# Designing a minibinder for an Oceanicaulis peptidase C51 domain-containing protein

Target, the peptidase C51 domain-containing protein from Oceanicaulis: MTGQELVRRASAHLGQAYQLGAAADLEDPDYAGPWDCADFVSWCVYQTHGLKLGLTVAGHPYSGAWIRWAEDPANAIDLEAAYDTPGAILVRRPHHYGSGHVAISDGQGGTVEARGQRYGVVRARGRGRVWDLAGLPVRAEPPAVLQGADSGRSFSRCAGLGEGYGRTVSPHPAQD

Starting binder: QNPENYSEDYQRVVRELYEKFLKKYPGSGVSEEEFRDLLDKYDTGNSDEKLIAMIAKEAKKQR

The two are predicted to dock like this:
């Protein structure tokens, strides 16, 4: 499944409601909101790519888990590349200007995202907003920093699962 | 018109908040584009009144 397919799936939910702490059912292909930012991205990624990403160890979508996932070099891409890569994941750390956030790049400098209560699911600006990191759930080529001996982690399975570093289920440093 | 890559819901929110902002801060000199940039930074779920007050404060600061 391509990053363009992720963007198309996400775009089918434009206009749906936002609710902080919404409990999206990742397994329900007919789930139609309400969403929070992490629910939306995790649901779309699971439904499109079959990957359970951006989850706490308890299995809940969480912007912090998406941030940790993007910090892993196996998943990371450059922010400028991410704005031009459909299906790349843009993340923002919590800081004094705002809470943590996660969105799907549309590949044209924009996003599809469950942005907040006032917005719902929208297409909005990507480039020119504050983002800290980006990652790509499925890529055509291996990550530049993880070749050879670390290949015991697959690209599709390295993300934020809370297990030991260097295992296929978690790259989380504090737990590894 | 704006590029096709922004949804109508996003554009509507920006315009509605900017209209409220202009009514409350008519002498600000803040364009819709500058307002949108500040909105993108500072909208963390505050009420409209708190948000536009925060944007007015940030737009006014000289650093």
């Amino acid at each position: 499944m391509t990053g363009q397919e992720l963007v198309r799936r996400a775009s089918a939910h434009l206009g749906q409601a936002y609710q902080l702490g919404a409990a999206a059912d990742l397994e329900d292909p007919d789930y139609a909101g309400p969403w929070d930012c992490a629910d939306f991205v995790s649901w779309c990624v699971y439904q499109t790519h079959g990957l359970k990403l951006g989850l706490t160890v308890a299995g809940h979508p969480y912007s912090g888990a998406w941030i940790r996932w993007a910090e892993d070099p196996a998943n990371a891409i450059d922010l400028e590349a991410a704005y031009d890569t459909p299906g790349a994941i843009l993340v923002r750390r919590p800081h004094h200007y705002g809470s943590g956030h996660v969105a799907i790049s549309d590949g044209q400098g924009g996003t599809v995202e469950a942005r907040g209560q006032r917005y719902g699911v929208v297409r909005a600006r990507g480039r020119g907003r504050v983002w800290d990191l980006a990652g790509l759930p499925v890529r055509a080529e291996p990550p530049a920093v993880l070749q050879g001996a670390d290949s015991g982690r697959s690209f599709s399975r390295c993300a934020g699962l809370g297990e030991g570093y260097g295992r296929t289920v978690s790259p989380h440093p504090a737990q590894d | 018109q704006n590029p096709e890559n922004y949804s109508e819901d996003y554009q509507r929110v920006v315009r509605e908040l900017y209209e409220k902002f202009l009514k409350k801060y008519p002498g600000s000199g803040v364009s819709e584009e500058e307002f949108r940039d500040l909105l993108d930074k500072y909208d963390t779920g505050n009420s409209d009144e708190k948000l536009i007050a925060m944007i007015a404060k940030e737009a006014k600061k000289q650093r």

All structures and binding effects here were computed, and none was measured.

## The N-terminal loop and the acidic side of helix 2

The N5A+S7A variant was predicted to bind less tightly than the starting design and could not be placed reliably. Binder N5 had only grazed the target, but S7 had hydrogen-bonded to the backbone of target R123 through both its backbone and its hydroxyl. Alanine has no hydroxyl, which may explain the loss.

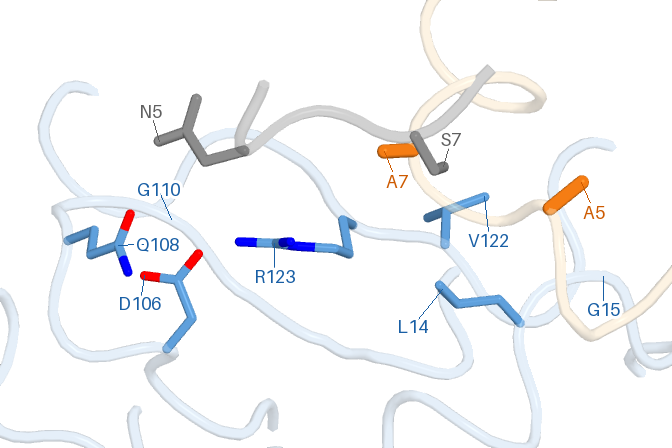
N5A+S7A laid onto the earlier pose near target V122 and R123, with old side chains gray, new ones orange and target residues blue. These views use one predicted model apiece and draw its polar contacts as dashes; only those that persist from model to model count as bonds in the text.

Consider N5Q+V13A+D40T, which greatly worsened predicted binding and left the pose uncertain. Binder V13 had rested against target R118 and Y119, while D40 had formed salt bridges with target R115 and R125. Shrinking the first and neutralizing the second could both have hurt.

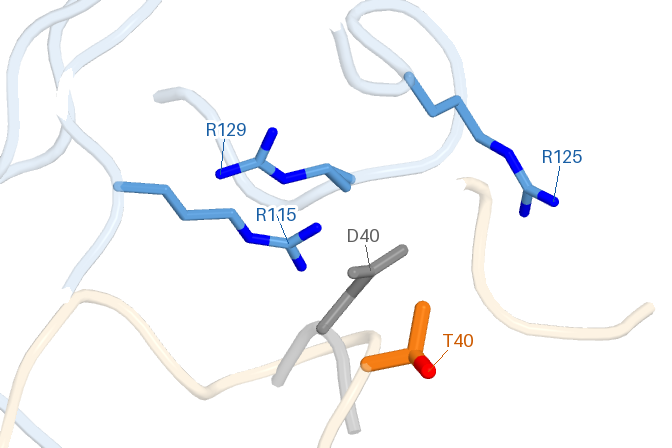
D40T with target R115, R125 and R129.

Y10W+L39I+D43F amounted to a large downgrade in modelled binding, with no dependable pose. Binder Y10 had nestled against target Y119, V122 and A124, where tryptophan might be too bulky, and L39 had been peripheral. Phenylalanine could reproduce neither D43's salt bridge to target R118 nor its hydrogen bond to target Y119.

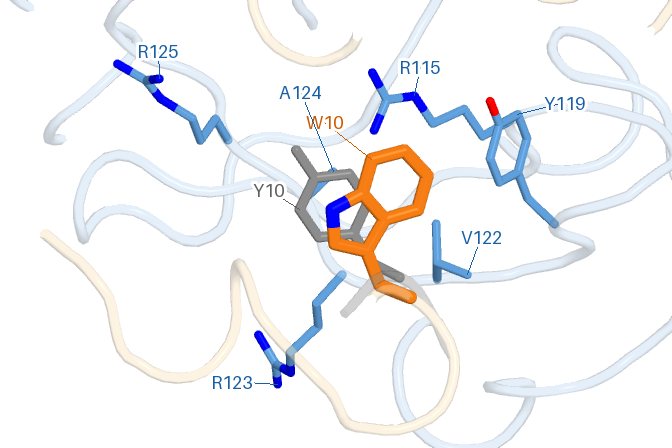
Y10W with target Y119, V122 and A124.

With D40Q+D43L, predicted binding went down sharply, and the binder found no clear placement. Both mutations removed carboxylates that had paired with target arginines (R115, R125 and R118). This positively charged surface probably needed those counter-charges.

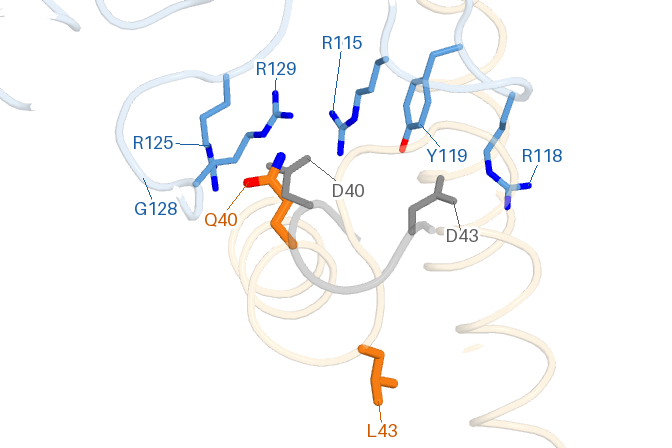
D40Q+D43L laid onto the earlier pose near target R115, R118, Y119 and R125.

Variant D37Q+L39F behaved as a much weaker binder in the prediction, and its pose was unresolved. Glutamine gave up the charge behind binder D37's salt bridge to target R125. The new ring at 39, where leucine had only brushed target R115 and Y119, may also have crowded the interface.

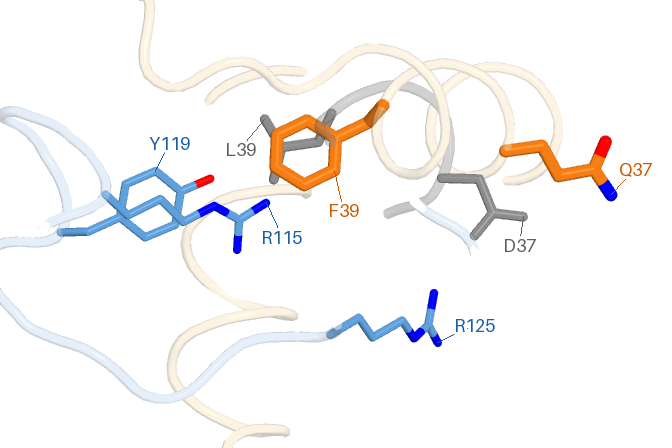
D37Q+L39F with target R115, Y119 and R125.

## Helix 1 and the loop after helix 2

The T44S+D48E variant was predicted to bind more tightly and became the running best. Binder T44 had skimmed target Y97, G98 and S99, whereas serine hydrogen-bonded to the Y97 backbone, perhaps because it could turn more freely without the methyl group. Meanwhile, E48 kept only faint contact with target R118, so D48's salt bridge to it appeared dispensable.

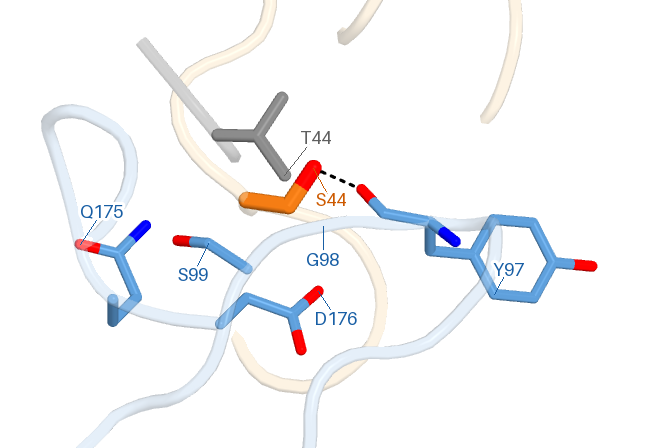
T44S with target Y97, G98 and S99.

Next came D9E+D43T, which worsened predicted binding. The pose shifted, and binder T43 hydrogen-bonded to target R92 and lay against H101, replacing D43's links to target R118 and Y119. Binder E9 reached the target G15 backbone, Y6 bonded to target R125, and E16 and L17 engaged target R118. However, binder S44 and N46 lost their hydrogen bonds, and the new contacts apparently did not compensate.

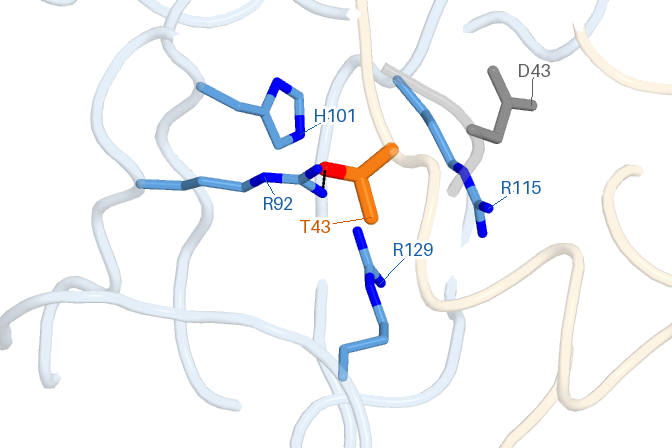
D43T with target R92 and H101, the old binder laid onto the new pose.

S7R+D9I+R12L was a major downgrade to predicted binding and gave no trustworthy pose. Binder D9 had made little contact and R12 nothing steady. One plausible cause was position 7, where a long, positive side chain replaced the small hydroxyl right beside target R123.

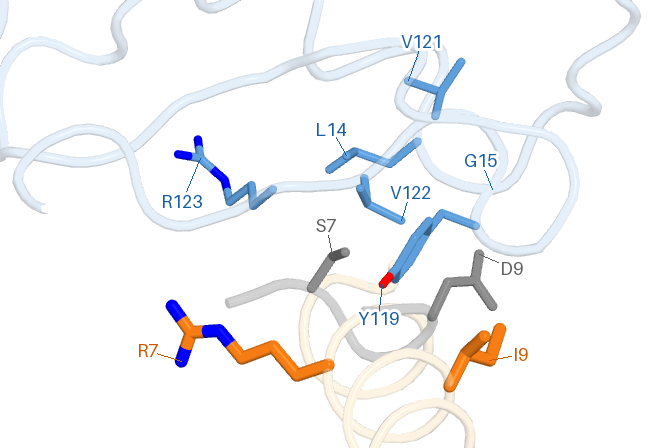
S7R+D9I with target Y119, V121, V122 and R123.

For D9Q+L51W, computed binding went down. Binder Q9 hydrogen-bonded to the target Y119 backbone and leaned on Y119 and V122, while W51 lost leucine's light touch on target R118. That arginine changed partners, gaining binder E16, L17 and the like-charged K20 but losing the D43 salt bridge and the bond to N46's backbone. The exchange was probably unfavorable.

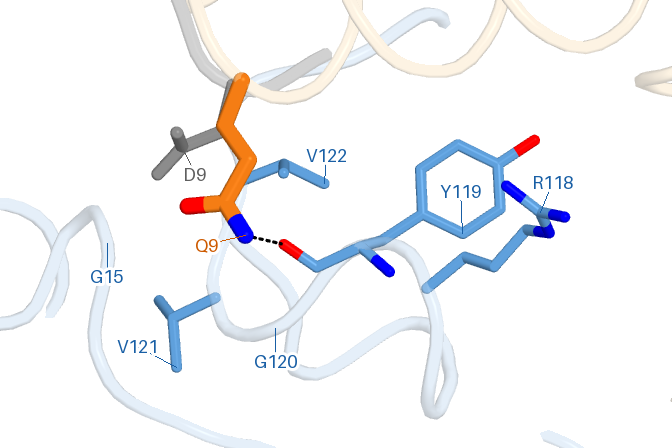
D9Q with target Y119 and V122.

## Contacts along target R115 to R125

Variant S7T+R36Y was modelled as a poorer binder than the running best, without a settled pose. Removing binder R36 should have eased repulsion from target R125, and threonine kept a hydroxyl at 7. Its extra methyl may have fitted badly against target R123, although the new tyrosine could also have been responsible.

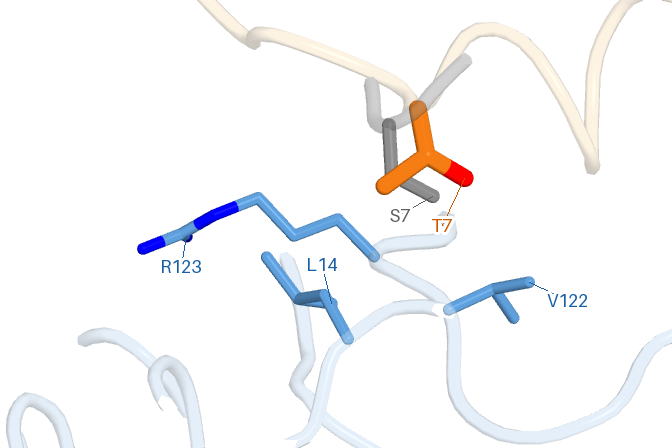
S7T with target L14, V122 and R123.

The D43L+M54L variant was predicted to bind far less tightly and could not be positioned with confidence. Leucine at 43 again removed the polar links to target R118 and Y119, consistent with the earlier losses there. Binder M54 had lain against target Y97, and a shorter, branched side chain may have disturbed that fit too.

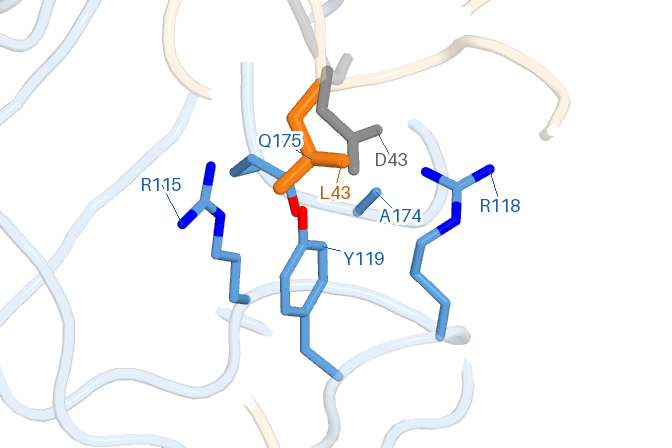
D43L laid onto the earlier pose near target R115, R118 and Y119.

Take D40E+L51I, which severely worsened predicted binding and left the placement in doubt. Binder L51 had hardly met target R118, and glutamate preserved the charge at 40. Aspartate's shorter reach may have mattered for bridging target R115 and R125, though an effect of isoleucine on helix 3 could not be excluded.

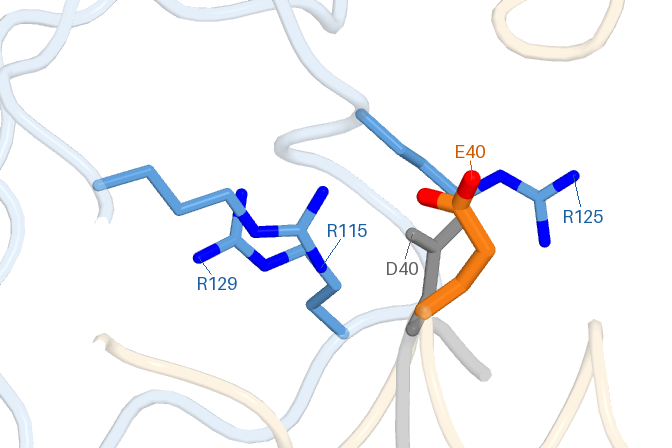
D40E with target R115, R125 and R129.

Y10W+S44A came out as a downgrade in modelled binding, with an unreliable pose. Alanine removed the hydroxyl that binder S44 had offered to the target Y97 backbone. Tryptophan again enlarged the ring facing target Y119, V122 and A124, so either mutation could have contributed.

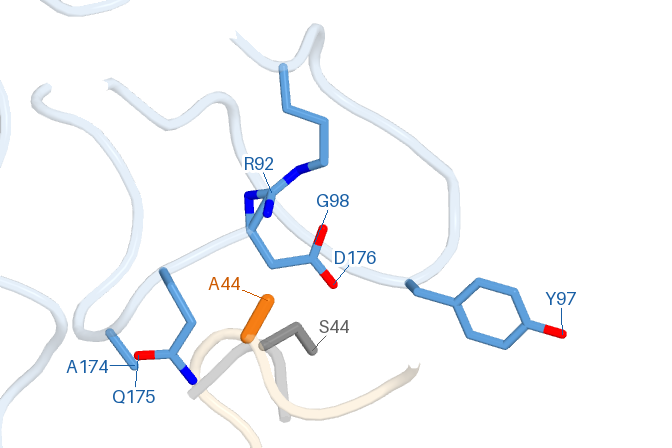
S44A laid onto the earlier pose near target Y97 and G98.

With N5Y+D9T, predicted binding dropped. Both positions went from marginal to closer contact, binder Y5 with target R123 and T9 with target Y119 and V122. Yet binder Y10 lost touch with target A124, suggesting that the added contacts came at the expense of an existing fit.

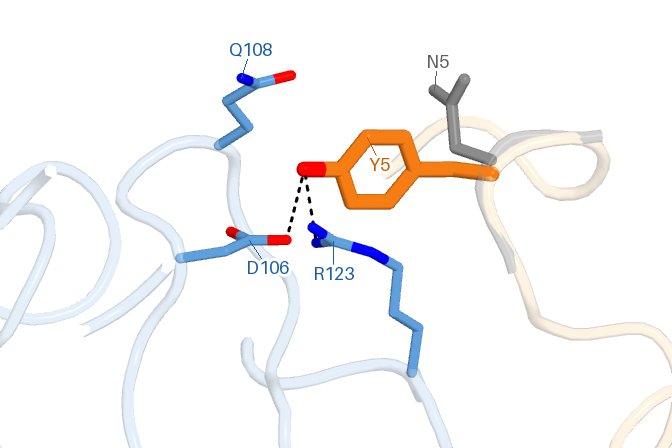
N5Y with target D106, Q108 and R123.

## Helix 2 and the turn into helix 3

Variant N46Q+I52L behaved as a much stronger binder in the prediction and became the running best. Binder Q46 kept the backbone hydrogen bond to target R118, position 52 still had no steady target contact, and S44 lost its bond to target Y97. These contacts did not explain the gain. Leucine favors helices more than isoleucine does, so a steadier helix 3 was one possibility.

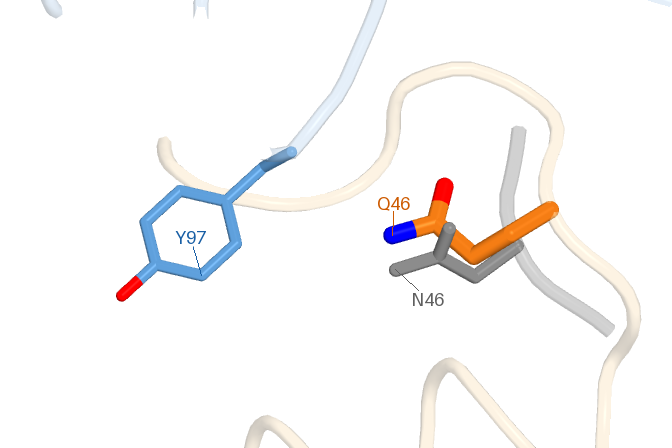
N46Q with target Y97.

The L17M+D37Y variant was predicted to bind less tightly than the running best. Binder M17 only brushed target R118, as leucine had. Y37 gave up the salt bridge to target R125 for a glancing contact with target G128. As with D37Q, the missing charge was a likely cause.

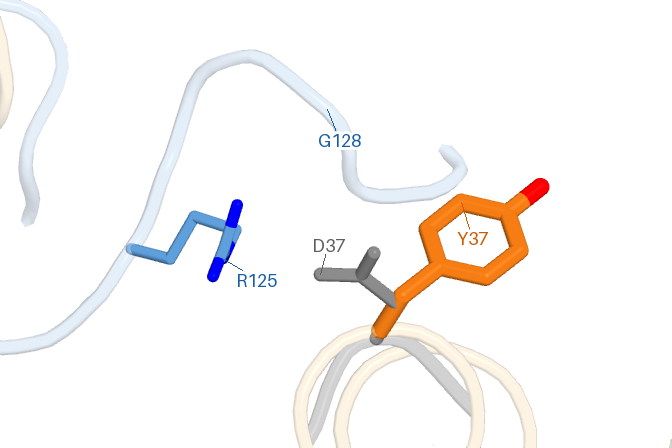
D37Y with target R125 and G128.

Consider E32K+L39N+S47P, which improved predicted binding and was carried forward. Binder L39 had bonded to target R115 through its backbone, whereas N39 hydrogen-bonded to target Y119, something the isoleucine and phenylalanine side chains tried earlier could not do. Position 32 stayed clear of the target, and P47, still marginal to target R118, may have stiffened the loop.

Elsewhere, binder L17 settled against target R118, S44 bonded to target H95, and R36 no longer sat near the like-charged target R125. Binder D40 and D43 lost some close packing with target R129 and R118, respectively, but kept their salt bridges. No single mutation could be credited.

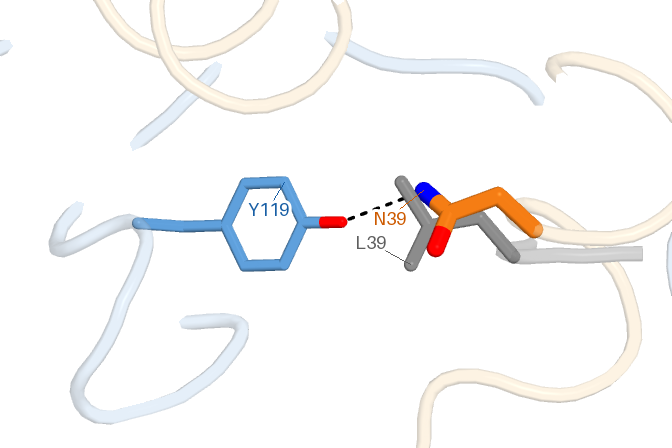
L39N with target Y119.

## What this target wants from a binder

The best design combined E32K+L39N+T44S+N46Q+S47P+D48E+I52L. It was predicted to bind far better than the start, with a confidently modelled interface.

Final binder: QNPENYSEDYQRVVRELYEKFLKKYPGSGVSKEEFRDLNDKYDSGQPEEKLLAMIAKEAKKQR

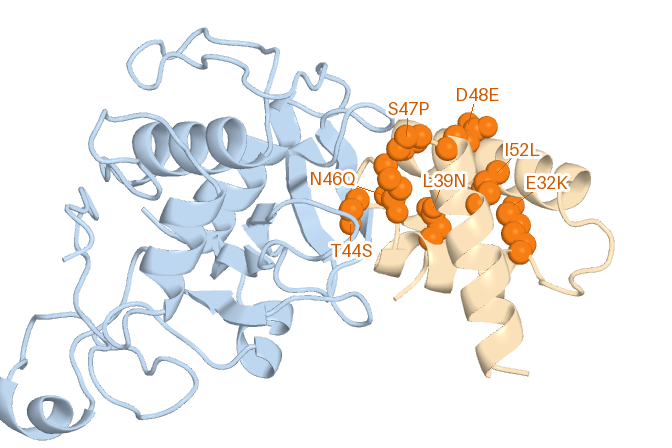
The whole final complex, with the target pale blue, the binder pale orange and side chains that differ from the start as orange spheres.

Because mutations always came in groups, the preferences at each position are inferences. Above all, the predictions favored aspartates facing the target's arginines: binder D37 with R125, D40 with R115 and R125, and D43 with R118 and the neighboring Y119. Every variant replacing one of them fared worse, even with glutamate at 40.

Along the target's V122 to R125 strand, the predictions favored a small serine at binder position 7, bonded to the R123 backbone and flanked by the tyrosines Y6 and Y10. Binder V13 and L17 supplied nonpolar contact with target R118, and Y42 and M54 did so with target Y97. The best design also had small polar side chains at 39 and 44, bonding to target Y119 and H95, and a backbone bond from Q46 to target R118.

The predictions argued against neutralizing the three aspartates, replacing S7 or enlarging Y10. Extra contacts from positions 5 and 9 brought no predicted benefit either. The gains came with changes at the edge of the interface or away from it, mostly in and around the loop between helices 2 and 3, that left the central salt bridges intact.